The surface this binder covered on the flagellar transcriptional regulator FlhD was mostly helical: a helix face with leucines set among charged and polar side chains, plus a short loop and the helix after it. All that is said here about binding comes from computed structures, not from measurements.

Target sequence: MSATSEMLAEINEVNLSYLLLAQRLLREDKAMGMFRMGISEELADVLANLTLAQTVKLAASNQMLCRFRFDDHALLSSLADKGRSSAVSHAHSAILMAGQPVESLR

Starting minibinder, 89 residues: SDEYEKKIYELKEKVPNDIDAAIEMFKLLKERLKKYPDDEDAQSLLNQLVSAVYPKIPKEKRRELIRKLMKDPEGALDAFEKALKEVKQ

Modelled complex:
């Protein structure tokens, strides 16, 4: 498998992991799931009701399904600063790096 | 069929905390879909089961299971069931 084909396969795998998490969040608490994912109720309803076959088919894309959500370029630039120039910078990095849920959903 | 529906929804209420219920639900859904491949409710319940039990799978096994789902969804169900039985041990 070529390096390009392996990268596309990795995109598909991330997409499927994303969809499984999304579906779990939406089924446990629809409003909170919509908030955490930044999606409309219409899209949330579609995602939550997919079959496994439909979910896998949707994940099989040559594009990432999730989009980068943050529009604050100053904050992201601060994150990229290697100097550890402030505690605020470290706090923001920890928050952004913890994009996955820290606590288990029960 | 009426007994299937009652049983599957009883198991669903225990998932994902009850690993035995999840394993039994996998078995029932696989049998149901073998007999009735076009059962949309069963297909949806299977997705709900997979997504619900995914966090119970050890992190080191999750990527391989995701790869199997992408490549061979039906074969991946057996791998999920096996992984759940190992969590139980």

The binder's third helix lay against the target's Leu20, Gln23, Arg24, Arg27 and the region from Leu50 to Thr55. Its fourth helix covered the stretch from Glu10 to Leu16 and reached toward Val56. Each mutant was built on, and compared with, the best design so far, which I call the template. All swaps are in the binder.

The first mutant combined E40L and R63Y. Glu40 had only grazed the target's Thr51, while Arg63 formed salt bridges with its Glu10 and Glu13. Predicted binding was reduced. The binder shifted, with Tyr63 lying against the target's Met1, Glu6 and Ala9, and Leu40 hardly engaged. Losing the charge pairing was a plausible cause, though the swaps were not tested separately.

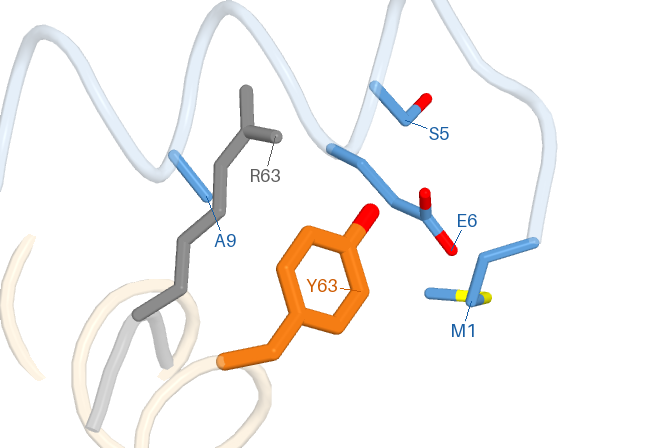
R63Y near the target's Met1, Glu6 and Ala9, with the old binder laid onto the new pose; in the close-ups, old side chains are gray, new ones orange and target residues blue. Throughout, dashed lines are the polar contacts of just the one model drawn; the discussion ignores those that don't recur across predictions.

Q48P replaced a third-helix glutamine that rested against the target's Arg27. The swap was predicted to be tolerated, with binding essentially unchanged, and the template stayed. Pro48 still touched Arg27, although the binder's Gln43 lost contact with the target's Thr51. Glutamine's amide apparently added little here.

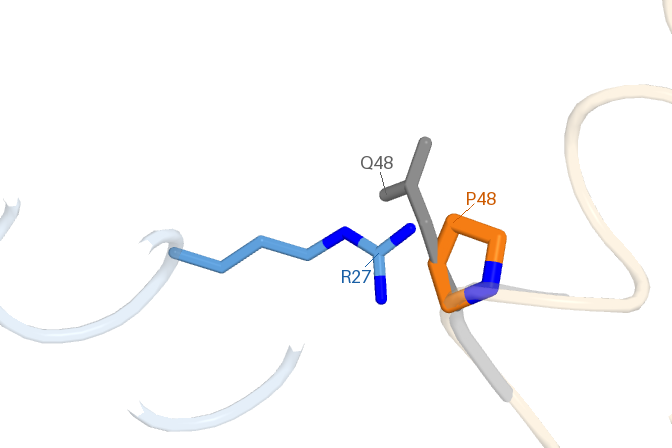
Q48P beside the target's Arg27.

Y54L and M70L came together. Tyr54 had leaned on the target's Leu20, and Met70 had touched its Asn12, Leu16, Val56, Ala59 and Ala60. Predicted binding improved, and this mutant became the template. Leu54 only brushed Leu20, while Leu70 settled against Asn12, Glu13 and Leu16. The less flexible leucine may have suited that helix face better than methionine, but the contacts did not explain the gain, and neither swap could take sole credit.

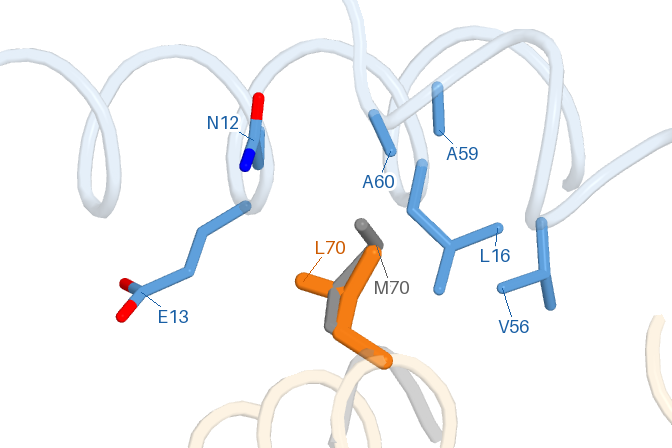
M70L among the target's Asn12, Glu13, Leu16, Val56, Ala59 and Ala60.

The next mutant carried N47H and S51N. Asn47 had hydrogen-bonded to the target's Gln23, Thr55 and Leu50 backbone while touching Thr51 and Leu52; Ser51 had touched its Leu20 and bonded to Arg27. The result was a large predicted loss. His47 kept only the Gln23 bond and the Leu52 contact, and Asn51 bonded to Arg24 and the Leu20 backbone instead of Arg27. The binder's Gln43, Leu46 and Val50 also lost contacts, suggesting that the larger side chains kept the helix from seating closely.

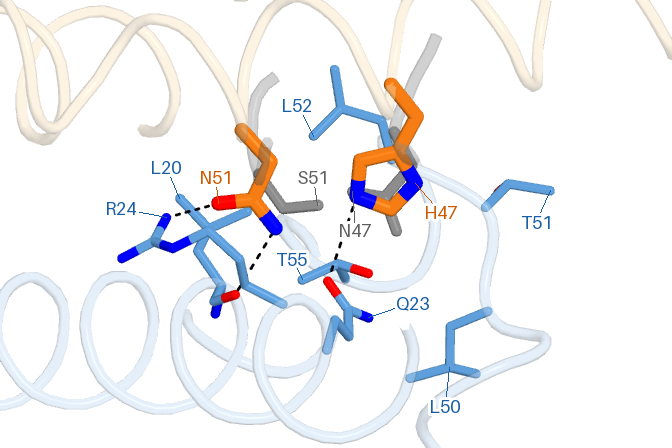
N47H and S51N with the target's Leu20, Gln23, Arg24, Leu52 and Thr55.

V50A, R63H and L70M were then combined. In the template, Val50 touched the target's Leu20 and Leu52, Arg63 paired with its Glu13, and Leu70 sat against Asn12, Glu13 and Leu16. The combination was predicted to be damaging. The binder moved, Ala50 no longer reached Leu20, His63 offered hydrogen bonds in place of the salt bridge, and Met70 turned back toward Val56, Ala59 and Ala60. Poorer hydrophobic cover and weaker charge pairing could both have contributed.

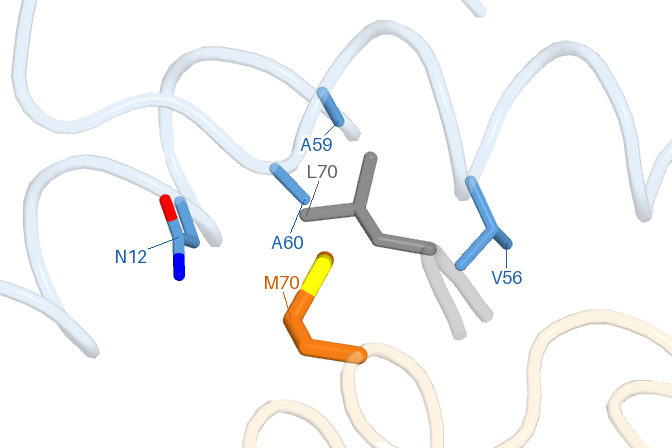
L70M near the target's Asn12, Val56, Ala59 and Ala60, with the old binder laid onto the new pose.

L54R and P55K changed a leucine that skimmed the target's Leu20 and a proline that lay against its Arg24. Predicted binding was sharply reduced. Arg54 reached Ser17 and Leu20, but Lys55 put a positive charge close to Arg24, and the binder's Ser51 lost its bond to the target's Arg27. Repulsion from this already positive patch was a likely contributor.

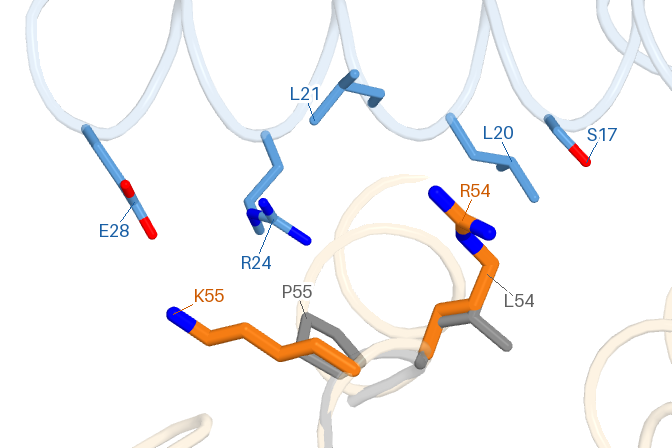
L54R and P55K by the target's Ser17, Leu20, Leu21, Arg24 and Glu28.

Another mutant joined N47F, S51R and R63K. The old residues had supplied, respectively, the hydrogen bonds around the target's Gln23 and Thr55, the bond to its Arg27, and the salt bridge to its Glu13. A large predicted loss followed. No reliable binding arrangement emerged, so new contacts could not be read. Crowding by Phe47 and repulsion between Arg51 and the target's arginines were reasonable guesses.

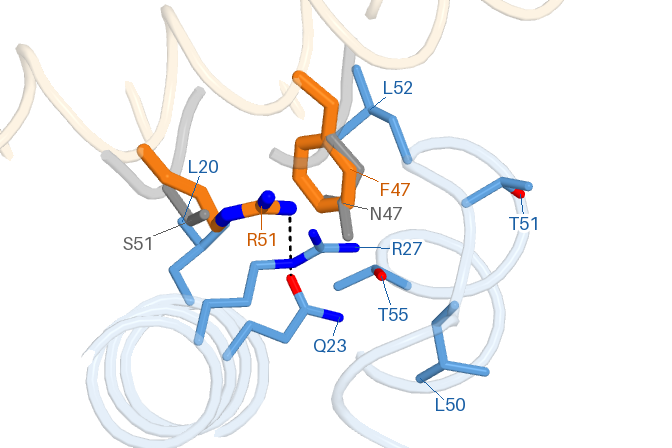
N47F and S51R with the target's Leu20, Gln23, Arg27, Leu52 and Thr55.

E40H, R67N and L77V went in together. Glu40 and Leu77 had been in marginal contact with the target's Thr51 and Leu52, whereas Arg67 lay against its Glu13 and formed a salt bridge with it. This set was predicted to be severely damaging. The binder could not be placed with confidence. I would suspect the missing Arg67 charge first, although the swap at 77 might also have disturbed the binder's own fold.

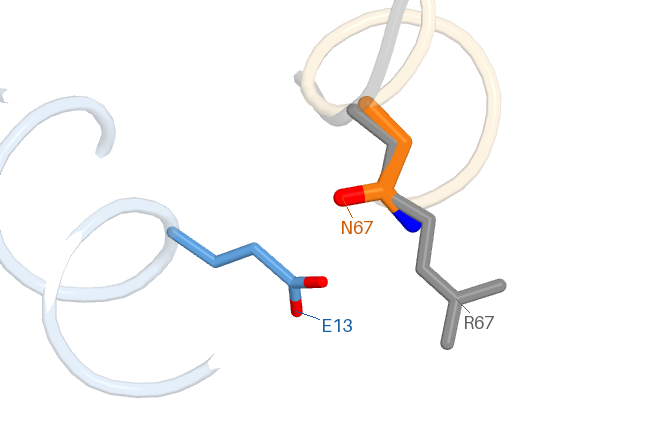
R67N and the target's Glu13, with the mutant laid onto the template's pose.

L54Q and L70I altered the leucine at the edge of the target's Leu20 and the one against its Asn12, Glu13 and Leu16. Predicted binding was reduced. Gln54 touched Leu20, Ile70 kept the same partners, and the binder's Arg63 even added a salt bridge to the target's Glu10. The contacts offered no explanation, though isoleucine's branching near the backbone tends to suit helices less well than leucine's shape.

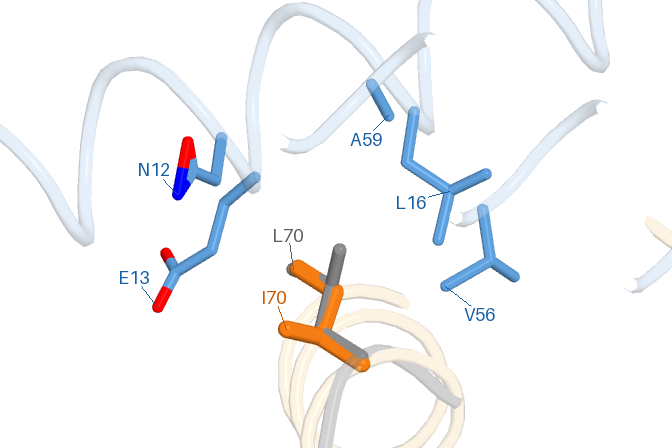
L70I among the target's Asn12, Glu13, Leu16, Val56 and Ala59.

L69K, on its own, replaced a fourth-helix leucine that touched both Leu16 and Leu52 of the target. The predicted loss was large. No dependable pose was found for this mutant. Lysine would have brought a charge between two greasy side chains, and the cost of burying it was the likely reason.

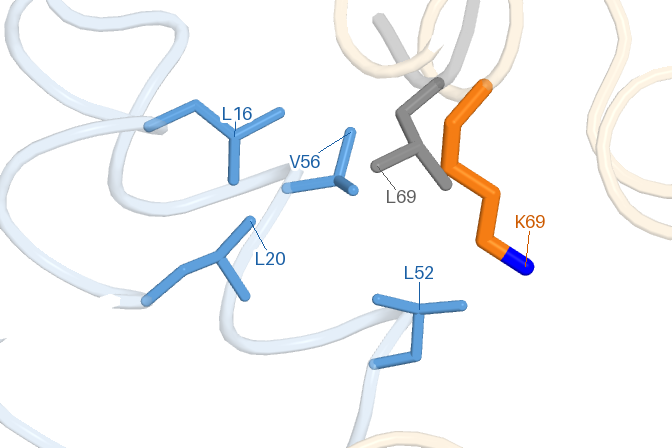
L69K near the target's Leu16, Leu20, Leu52 and Val56, with the mutant laid onto the template's pose.

L70Q changed just the leucine facing the target's Asn12, Glu13 and Leu16. Predicted binding was greatly reduced. Gln70 still touched Asn12 and Leu16 but left Glu13, and the binder's Asn47 lost its bond to the target's Thr55. A polar amide was probably a poor cover for Leu16, despite being close to leucine in size.

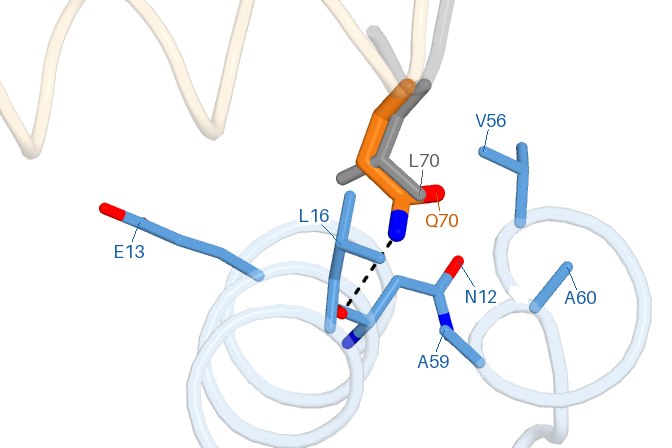
L70Q among the target's Asn12, Glu13, Leu16, Val56, Ala59 and Ala60.

S44T, L46F and N47L all fell in the third helix. Ser44 had hovered by the target's Asn49, Leu50 and Thr51, Leu46 had touched its Leu52, and Asn47 had bonded to Gln23, Thr55 and the Leu50 backbone. Together they were predicted to be highly damaging. Thr44 stayed peripheral, Phe46 touched Leu52, and Leu47 packed against Leu20, Gln23, Leu50 and Thr55 without hydrogen bonds. The binder's Leu69 also lost Leu52. Unsatisfied polar groups around Leu47, or crowding by Phe46, could have been responsible.

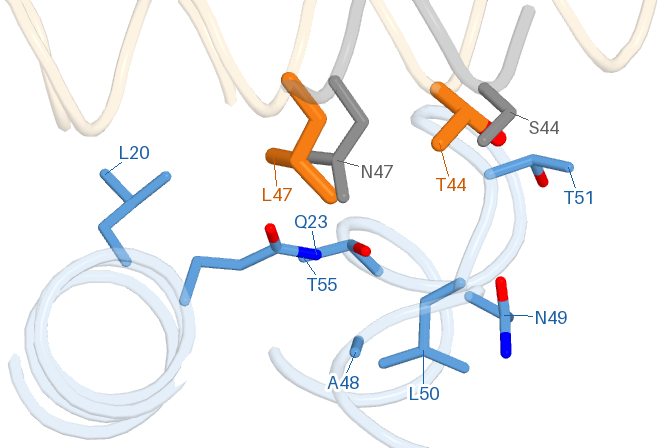
N47L and S44T with the target's Leu20, Gln23, Asn49, Leu50, Thr51 and Thr55.

Q43L, S44D and Q48F replaced residues that, in that order, touched the target's Thr51, skirted the loop around it, and rested on its Arg27. The outcome was a predicted loss. Each new residue kept the same neighbours, so the contacts gave no clear cause. Extra hydrophobic surface at these polar edges seemed to bring no benefit.

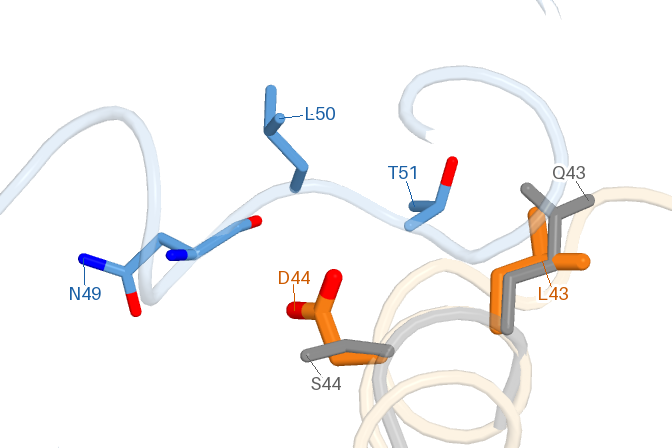
Q43L and S44D by the target's Asn49, Leu50 and Thr51.

N47V changed only the asparagine that bonded to the target's Gln23, Thr55 and Leu50 backbone. It was predicted to be damaging. Val47 touched Gln23, Thr51 and Leu52, but its side chain could not hydrogen-bond, and the binder's Ser51 lost its bond to the target's Arg27. This was the cleanest hint that position 47 needed a polar group.

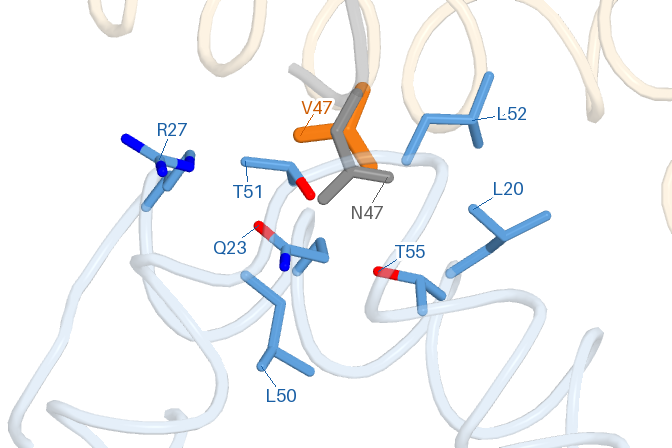
N47V with the target's Leu20, Gln23, Arg27, Leu50, Thr51, Leu52 and Thr55.

Q43D replaced the glutamine whose only partner was the target's Thr51. The swap was predicted to be advantageous and was carried into the template. Asp43 touched Thr51 and Leu52, made a backbone-to-backbone hydrogen bond with Leu52, and bonded to the Ala53 backbone. Those residues lay at the start of a target helix, where free backbone NH groups welcome a short, negative side chain, so the aspartate probably acted as a helix cap.

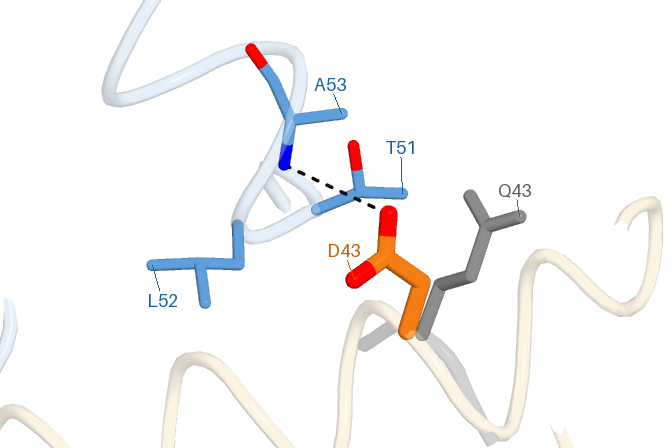
Q43D beside the target's Thr51, Leu52 and Ala53.

L70Y returned to the leucine against the target's Asn12, Glu13 and Leu16. It brought a large predicted loss. Tyr70 hydrogen-bonded to Asn12 and reached Ala60, but gave up Glu13 and Leu16, while the binder's Ser51 lost a backbone bond to the target's Arg24. The ring was probably too bulky to sit where leucine had, and the new bond did not compensate.

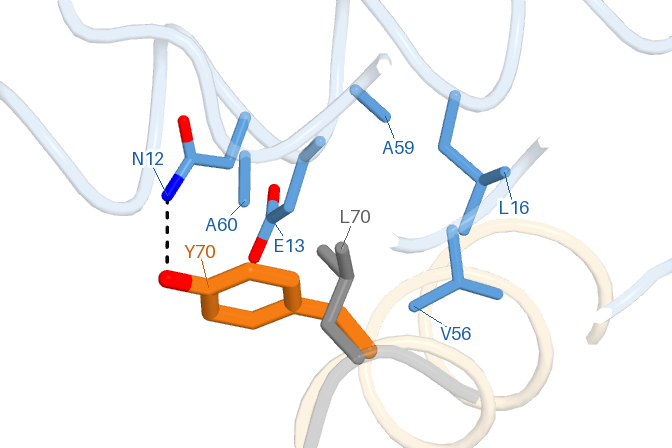
L70Y among the target's Asn12, Glu13, Leu16, Val56, Ala59 and Ala60.

D43Y exchanged the aspartate that touched the target's Thr51 and bonded to the backbone of its Leu52 and Ala53. Predicted binding was reduced. Tyr43 kept the Thr51 contact and the backbone-to-backbone bond, but lost the Ala53 bond and the packing against Leu52. That fitted the idea that the small carboxylate itself mattered.

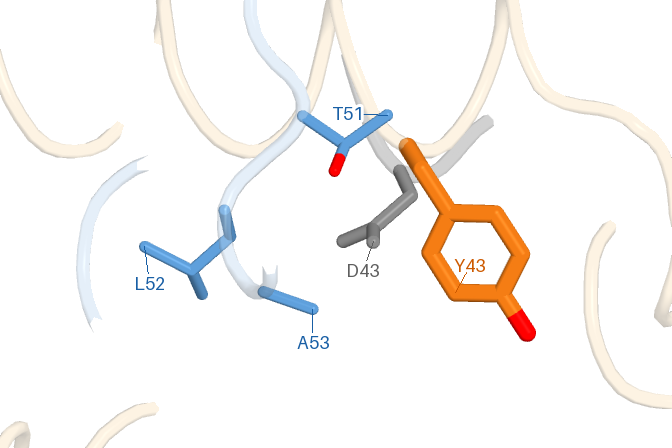
D43Y beside the target's Thr51, Leu52 and Ala53.

S44R, N47T and E74I were made together. Ser44 now touched the target's Thr51, Asn47 still bonded to its Gln23, Thr55 and Leu50 backbone, and Glu74 had no steady partner on the target. The result was a predicted gain, and all three swaps entered the template. Arg44 lay along Asn49 and Thr51 and bonded to the Asn49 backbone. Thr47 touched Gln23 and bonded to the backbone of Leu50, Thr51 and Leu52, while Ile74 made no steady contact. The binder's Pro73 picked up Leu52, although Asp43 lost its Ala53 bond. Threonine has valine's shape plus a hydroxyl, so a better grip on the loop backbone was a plausible reason, but no swap here was isolated.

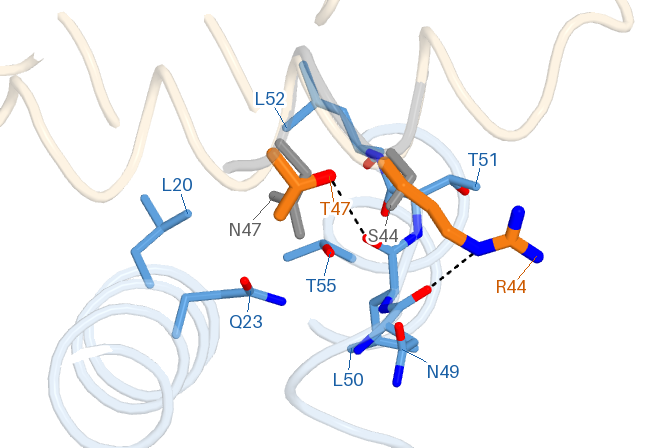
N47T and S44R with the target's Gln23, Asn49, Leu50, Thr51, Leu52 and Thr55.

That mutant was the best overall, with a confidently modelled interface and predicted binding greatly improved over the start. It carried Q43D, S44R, N47T, Y54L, M70L and E74I.

Final sequence: SDEYEKKIYELKEKVPNDIDAAIEMFKLLKERLKKYPDDEDADRLLTQLVSAVLPKIPKEKRRELIRKLLKDPIGALDAFEKALKEVKQ

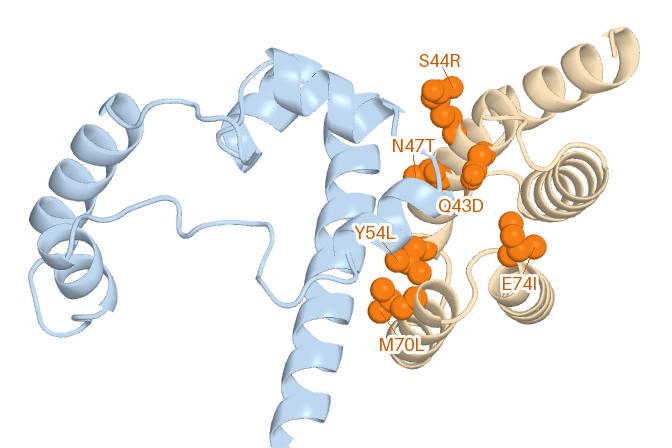
The final complex, with the target pale blue, the binder pale orange and the side chains that differ from the start as orange spheres.

For this target, the predictions favored a hydrophobic centre with well-matched polar edges. The binder's Leu46, Val50, Ile66, Leu69 and Leu70 covered the target's Leu16, Leu20 and Leu52. The strongest evidence was for leucine at 69, where lysine was predicted to be very damaging, and at 70, where glutamine and tyrosine were too.

Along the target's Asn49 to Ala53, the predictions favored hydrogen bonds to the backbone: aspartate at binder position 43, a small polar residue such as threonine or asparagine at 47, and possibly arginine at 44. They also supported keeping the binder's Arg63 and Arg67 opposite the target's Glu13, and a small serine at 51, though those positions were only changed alongside others. The things to avoid, on the computed evidence, were charged or polar groups over the target's leucines, bulky or purely hydrophobic residues at 47, and added positive charge facing the target's Arg24 and Arg27.